The target is a DUF6483 family protein from Clostridium, possibly a single domain of it.

Target sequence: MLKSNNDSKVKININSNGNDAFKILFTKLVFYKDYNKAEDMLFKELEENKSEEIYDIGLEFYESLKKIDEEELLKSDFSLEEVLRGIEDLKRIMNSEI

Starting nanobody, numbered sequentially along the chain: EVQLVESGGGLVEAGGSLRLSCVASGLTSDIATMAWFRQVPGQEREFVSHIRWYVGKEYYADSVKGRFTISRDNAKNAMYLQMNELKPDDTAVYYCAATTSSKSGLRYPSDFDFWGQGTQVTVSS

Here is the predicted structure of the unmutated complex.
Amino acid sequence: MLKSNNDSKVKININSNGNDAFKILFTKLVFYKDYNKAEDMLFKELEENKSEEIYDIGLEFYESLKKIDEEELLKSDFSLEEVLRGIEDLKRIMNSEI
Amino acid sequence: EVQLVESGGGLVEAGGSLRLSCVASGLTSDIATMAWFRQVPGQEREFVSHIRWYVGKEYYADSVKGRFTISRDNAKNAMYLQMNELKPDDTAVYYCAATTSSKSGLRYPSDFDFWGQGTQVTVSS
Repeated sequence: MLKSNNDSKVKININSNGNDAFKILFTKLVFYKDYNKAEDMLFKELEENKSEEIYDIGLEFYESLKKIDEEELLKSDFSLEEVLRGIEDLKRIMNSEI
Repeated sequence: EVQLVESGGGLVEAGGSLRLSCVASGLTSDIATMAWFRQVPGQEREFVSHIRWYVGKEYYADSVKGRFTISRDNAKNAMYLQMNELKPDDTAVYYCAATTSSKSGLRYPSDFDFWGQGTQVTVSS
């Protein structure tokens, strides 16, 4: 799980937890092993909403995928090469603004 | 629902350069991959390059690797193909293509849902 959900006090405010929609959808994609779509959503979000929290989620996503057997990654249409490229791409984005 | 318009084709001497552009319009927010293909009359469309739209990862056919560079400008909804060290064998109609698929290995014409009308590139010796 990539986030904790804290909706116990419902006072909606634009900035109180501005990444909740992303976290819910991203976590669902990762749970169903749709890693390519999760990767697309991550980078789309970073172009629209650069935040350290989103970068940290992306890094955690890729680091967790490193621990998965390459055969299992391939079954999900992903690869260790894609994981490593994704990390490099995140570092480049982080160096430009965060 | 997605419209693609290519531009930048023309006549150039061997060794020269051209830059192709493809502007996307319509319901573009779900596009995951955009690509360049090329076609010589009497042959099937040949894969040239694709880019994962948001990820920015680039893929190239072996025949153009090191000479062509694909890029994107999401503010303009535009994709580009910088073609350097052009050879007569690069002469073709170049097509822009797009798909909402996030699958890896997209390189066949059947992988893409939306197509431009093409722009002619002619490389003279």

Every structure and binding outcome described here is a computational prediction rather than a measurement.

## Round 1: Y54L + S102D + K103L

In this binder, Y54L + S102D + K103L is predicted to reduce binding sharply. Originally, Tyr54 in CDR2 rests against target Phe43 and Lys44, while Ser102 in CDR3 hydrogen-bonds to target Asp40 and Lys103 only grazes the target. The variant cannot be placed reliably on the target, so its contacts are unknown and no single swap can be blamed. The starting design remains the current lead.

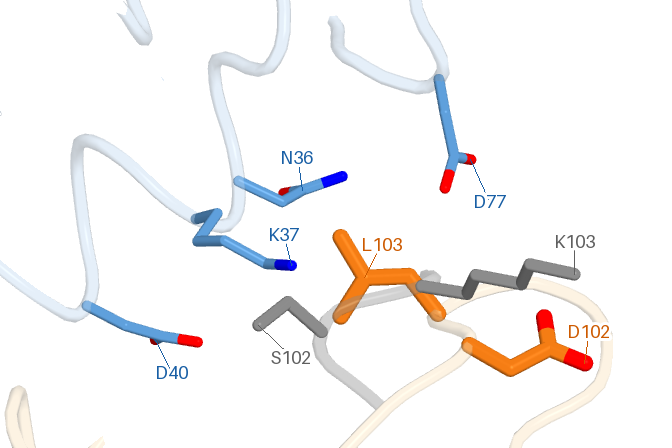
K103L and S102D near target Asn36, Lys37, Asp40 and Asp77, with the variant overlaid on the earlier pose, old side chains in gray, new ones in orange and target residues in blue. Here and below, any dashes link polar atoms that lie close in one sampled model; some don't hold up in repeat predictions, and the text doesn't count them.

## Round 2: V55T + S102D + S104D

V55T + S102D + S104D is expected to leave the nanobody binding far less tightly. In the current lead, Val55 lies against target Glu39, Asp40 and Phe43, and the two serines hydrogen-bond to target Asp40 and Asp77. No dependable binding orientation emerges for the variant. Placing two carboxylates beside acidic partners may contribute, although the swaps are not separated here.

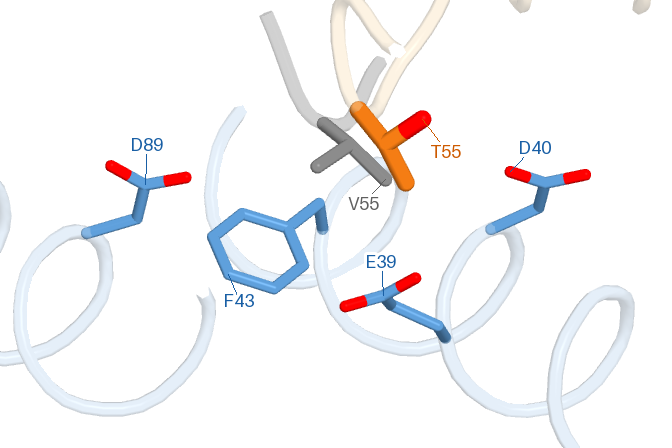
V55T with target Glu39, Asp40, Phe43 and Asp89.

## Round 3: K103H + S104A

The net prediction for K103H + S104A is much poorer binding. Binder residue 103 stays peripheral, while Ala104 keeps the backbone hydrogen bond to target Asp77 but loses the one made by the serine hydroxyl. Binder Arg52 gains a hydrogen bond to target Asn36. The result suggests that a polar side chain is useful at 104, though the histidine may share responsibility.

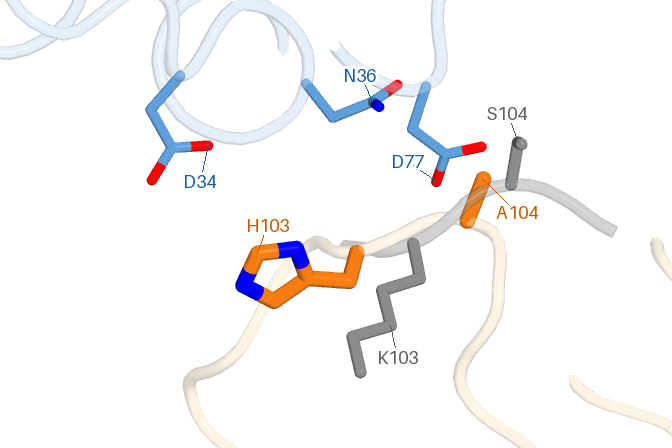
S104A and K103H with target Asp34, Asn36 and Asp77.

## Round 4: R52Y + Y59F + S102K

For the R52Y + Y59F + S102K variant, the computed affinity declines steeply. Binder Arg52 had formed salt bridges with target Glu39 and Asp40, which tyrosine cannot reproduce. The nanobody now sits differently: Tyr52 hydrogen-bonds to target Asp40, Phe59 meets target Glu39, Asp40 and Phe43, and Lys102 lies against target Glu48. These new contacts apparently do not compensate for the original arrangement.

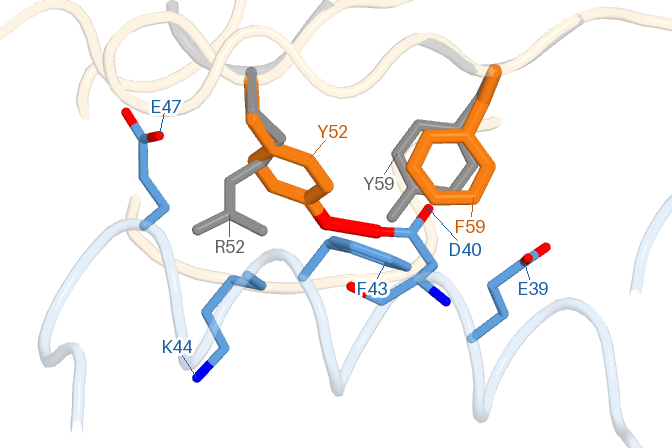
R52Y and Y59F with target Glu39, Asp40, Phe43, Lys44 and Glu47, the old binder overlaid on the new pose.

## Round 5: S102D

Relative to the current lead, S102D alone makes the modelled interaction much weaker. Binder Ser102 had touched target Asn36 and Lys37 and hydrogen-bonded to Asp40. Aspartate loses that bond and the Lys37 contact, and brings its negative charge close to Asp40. In this design, exchanging a hydrogen bond for repulsion is a plausible cause.

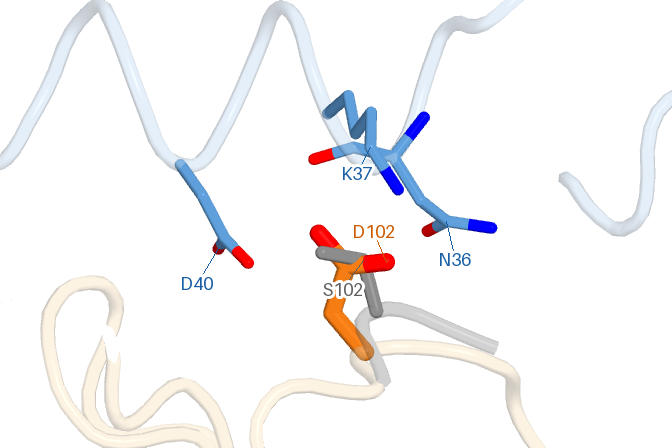
S102D with target Asn36, Lys37 and Asp40.

## Round 6: V55K

The V55K variant is predicted to bind the target about as well as the current lead. Binder Lys55 retains contact with target Glu39 and Phe43 and forms salt bridges with Glu39 and Glu82. However, binder Lys57 loses its own bridge to Glu39 and sits near the positive charge of target Arg85. Gains and losses seem to cancel, and the swap is not kept.

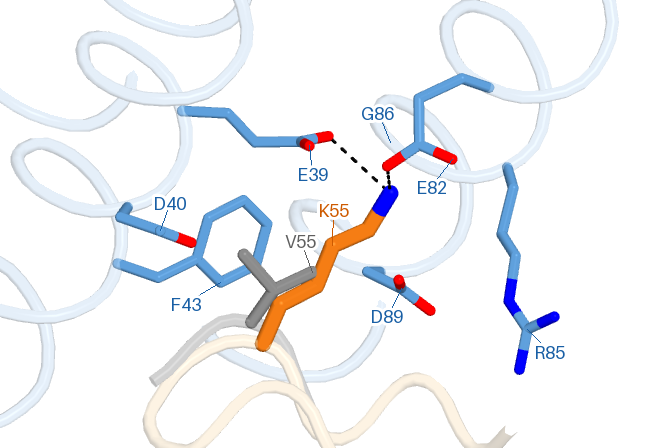
V55K with target Glu39, Asp40, Phe43, Glu82, Arg85 and Asp89.

## Round 7: Y54R

In this binder, Y54R greatly reduces predicted binding. The swap replaces the ring lying on target Phe43 and Lys44 with a flexible, positively charged chain, and no credible complex results. Although the wider site is acidic, this patch probably suits an aromatic surface better than a cation.

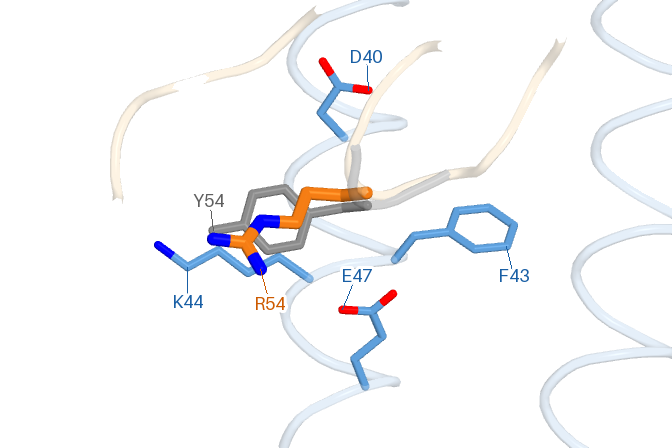
Y54R with target Asp40, Phe43, Lys44 and Glu47.

## Round 8: Y54H

Y54H is expected to leave the nanobody binding less tightly. Histidine still touches target Phe43 and Lys44 and adds a hydrogen bond to Glu47. Elsewhere, binder Arg52 engages target Asn36 more fully, while binder Val55 loses contact with target Asp40. The added polar contacts appear not to make up for a smaller, less hydrophobic ring.

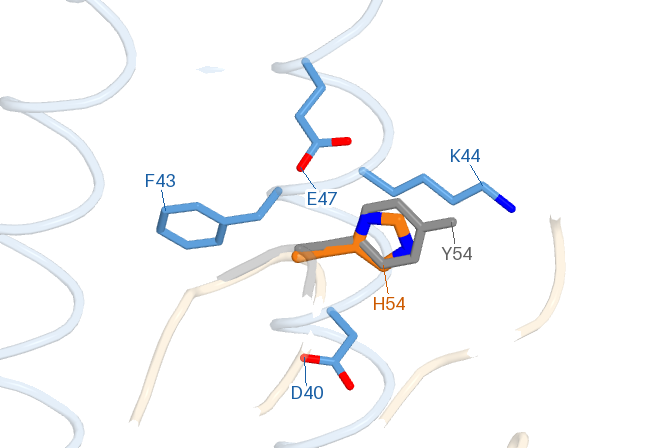
Y54H with target Asp40, Phe43, Lys44 and Glu47.

## Round 9: Y54W + S104N

The net prediction for Y54W + S104N is improved binding. Binder Trp54 covers target Asp40 and Glu47 as well as Phe43 and Lys44, its larger ring system spanning more of the helix. Binder Asn104 hydrogen-bonds to and nestles against target Asp77, and its amide also reaches target Glu82. As in round 8, binder Arg52 gains a bond to target Asn36 and Val55 leaves target Asp40. Either swap could account for the gain, and both enter the current lead.

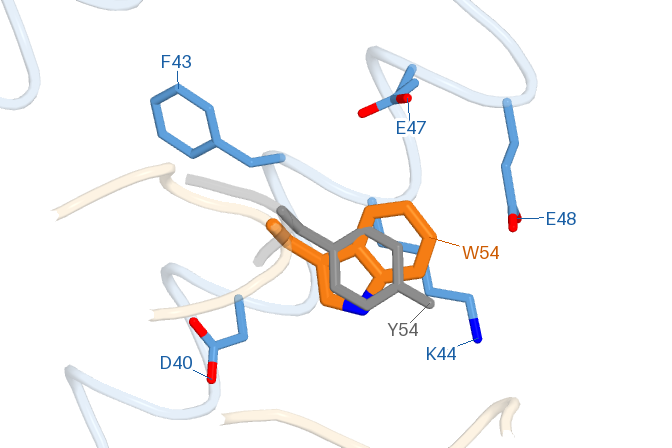
Y54W with target Asp40, Phe43, Lys44, Glu47 and Glu48.

## Round 10: W54H

For the W54H variant, the computed affinity falls sharply. Histidine keeps contact with target Phe43 and Lys44 but no longer reaches Asp40 or Glu47. In the binder framework, Arg72 loses its salt bridge to target Glu47, and Asn74 stops packing against that residue. Since Asn104 is unchanged, this comparison shows that tryptophan matters, probably through its broad surface.

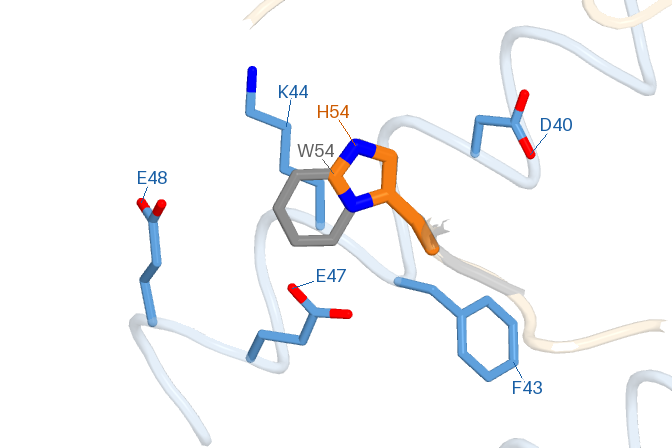
W54H with target Asp40, Phe43, Lys44, Glu47 and Glu48.

## Round 11: G56Q

Relative to the current lead, G56Q makes the predicted interaction stronger. Both glycine and glutamine at this CDR2 position merely brush target Arg85, so the contacts do not explain the gain. Replacing glycine might restrain the loop, but that is conjecture. Gln56 is carried forward.

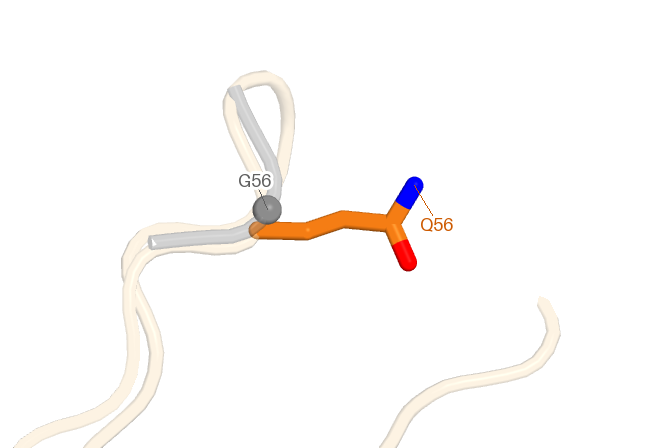
G56Q, with no target residue near enough to be drawn.

## Round 12: A32K + V55A

The A32K + V55A variant is predicted to bind the target far worse. Binder residue 32 makes only marginal contact with target Asp40 before and after, and Ala55 keeps valine's contacts with target Glu39 and Phe43. Binder Ser29 loses its backbone hydrogen bond to target Lys44, while Asn104 gives up packing against target Asp77 and gains a bond to Asn36. The added lysine finds no salt bridge, but these modest shifts do not clearly explain so large a loss.

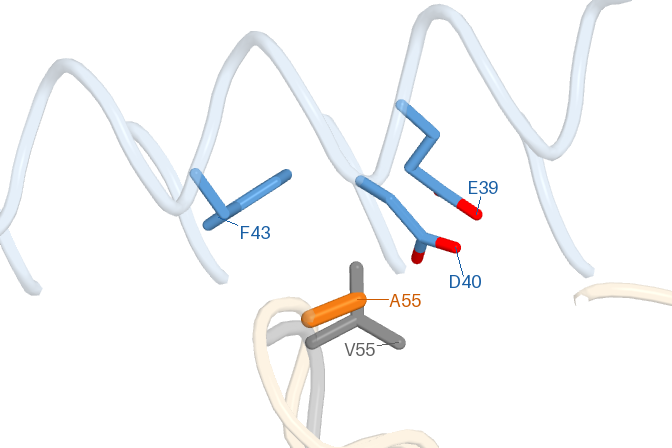
V55A with target Glu39, Asp40 and Phe43.

## Round 13: R52D + V55I

In this binder, R52D + V55I severely reduces modelled binding. Binder Arg52 had hydrogen-bonded to target Asn36 and paired with Glu39 and Asp40, while Val55 touched target Glu39 and Phe43. The variant has no trustworthy placement. Reversing a charge beside two carboxylates is the likelier cause, although the bulkier isoleucine is not tested alone.

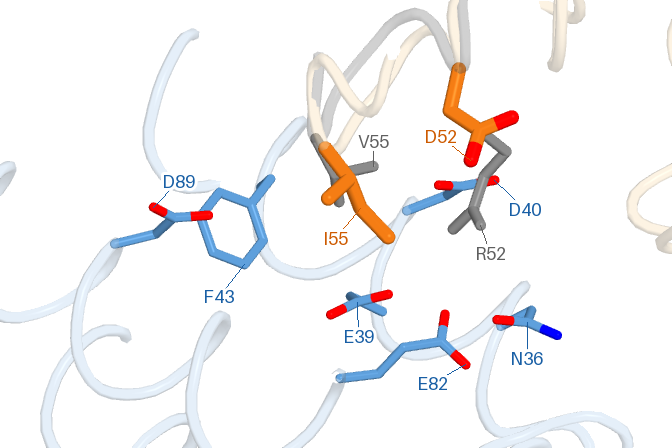
V55I and R52D with target Asn36, Glu39, Asp40, Phe43, Glu82 and Asp89, the variant overlaid on the earlier pose.

## Round 14: T33S + V55A + K57R

T33S + V55A + K57R is expected to leave the nanobody binding more tightly. Binder Arg57 keeps lysine's salt bridges with target Glu39 and Glu82 and adds one with Asp89, despite lying near target Arg85. Its broad guanidinium group plausibly suits this cluster of acids, though no swap is isolated. Binder residue 33 has no stable target contact in either form.

Binder Ala55 and Trp54 both lose touch with target Phe43, Ser29 loses its bond to target Lys44, and Asn104 gains one to target Asn36. All three swaps join the current lead, so V55A, also present in round 12, is acceptable in this combination.

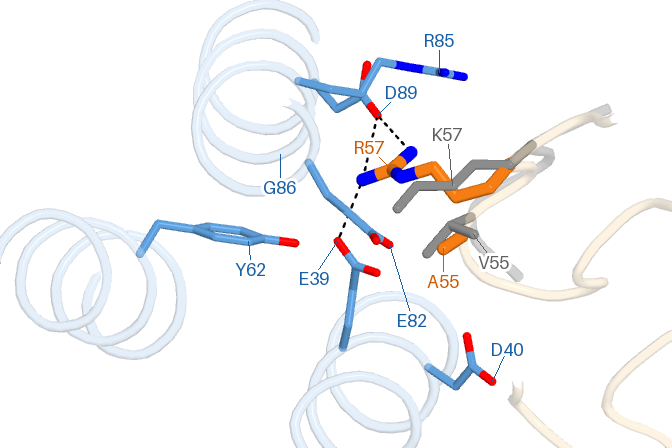
K57R and V55A with target Glu39, Asp40, Tyr62, Glu82, Arg85 and Asp89.

## Round 15: S102D

The net prediction for S102D in the current lead is essentially unaffected binding. Binder Asp102 loses serine's hydrogen bond to target Asp40 and lies near the like charges of target Asp34 and Asp40. Unlike in round 5, it retains contact with target Lys37 and adds a backbone hydrogen bond to Asn36. These contacts, or the swaps accumulated since, may offset the repulsion. Ser102 is retained.

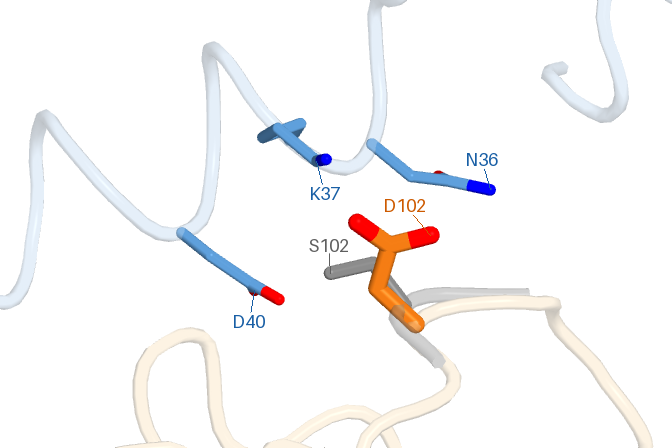
S102D with target Asn36, Lys37 and Asp40.

## Round 16: S29Y + R52Q

For the S29Y + R52Q variant, the computed affinity declines greatly. Binder Arg52 had bonded to target Asn36 and bridged Glu39, Asp40 and Glu82, whereas Gln52 makes no lasting contact. Binder Tyr29 gains a backbone hydrogen bond to target Lys44, and Trp54 and Ala55 regain target Phe43 while losing Asp40 and Glu39, respectively. Binder Gln56 also loses a backbone bond to target Arg85. Loss of the arginine network is the most plausible cause, and neither swap is kept.

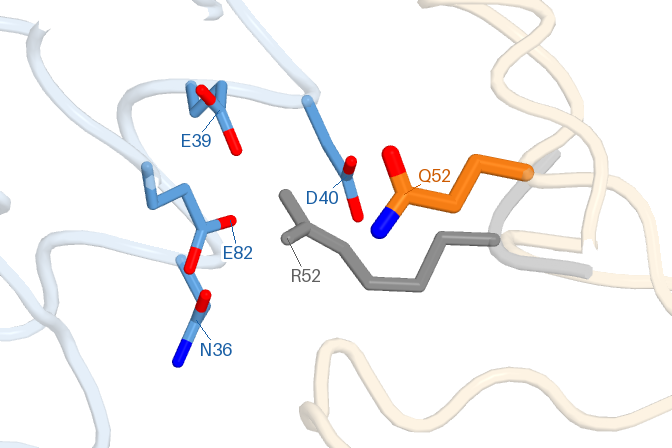
R52Q with target Asn36, Glu39, Asp40 and Glu82.

## The design and its interface

The best design is that of round 14. It carries T33S + Y54W + V55A + G56Q + K57R + S104N, has a confidently modelled interface, and is predicted to bind far better than the starting nanobody.

Final sequence: EVQLVESGGGLVEAGGSLRLSCVASGLTSDIASMAWFRQVPGQEREFVSHIRWWAQREYYADSVKGRFTISRDNAKNAMYLQMNELKPDDTAVYYCAATTSSKNGLRYPSDFDFWGQGTQVTVSS

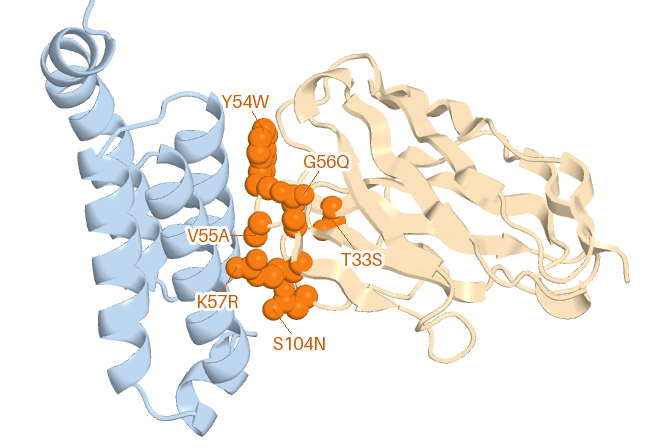
The whole final complex, with the target in pale blue, the binder in pale orange and side chains that differ from the start as orange spheres.

The predictions favor a binder that meets this largely acidic, helical surface with well-placed positive charge. In CDR2, Arg52 engages target Asn36, Glu39, Asp40 and Glu82, and Arg57 engages target Glu39, Glu82 and Asp89. Binder position 54 prefers a large aromatic side chain against the helix around target Lys44. Glutamine is favored over glycine at 56, while 55 accepts valine, lysine or alanine in the appropriate context. Neutral hydrogen-bonding residues suit CDR3, with Ser102 facing target Asp40 and Asn104 facing target Asn36, Asp77 and Glu82. Framework Arg72 and Asn74 hold target Glu47, although neither is varied.

The predictions argue against histidine or arginine at binder position 54 and, on the evidence of combined swaps only, against replacing Arg52 or putting alanine or aspartate at 104. Aspartate at 102 is at best neutral. Extra positive charge is not sufficient in itself, and appears most useful where it reaches a new acidic partner without displacing an existing salt bridge.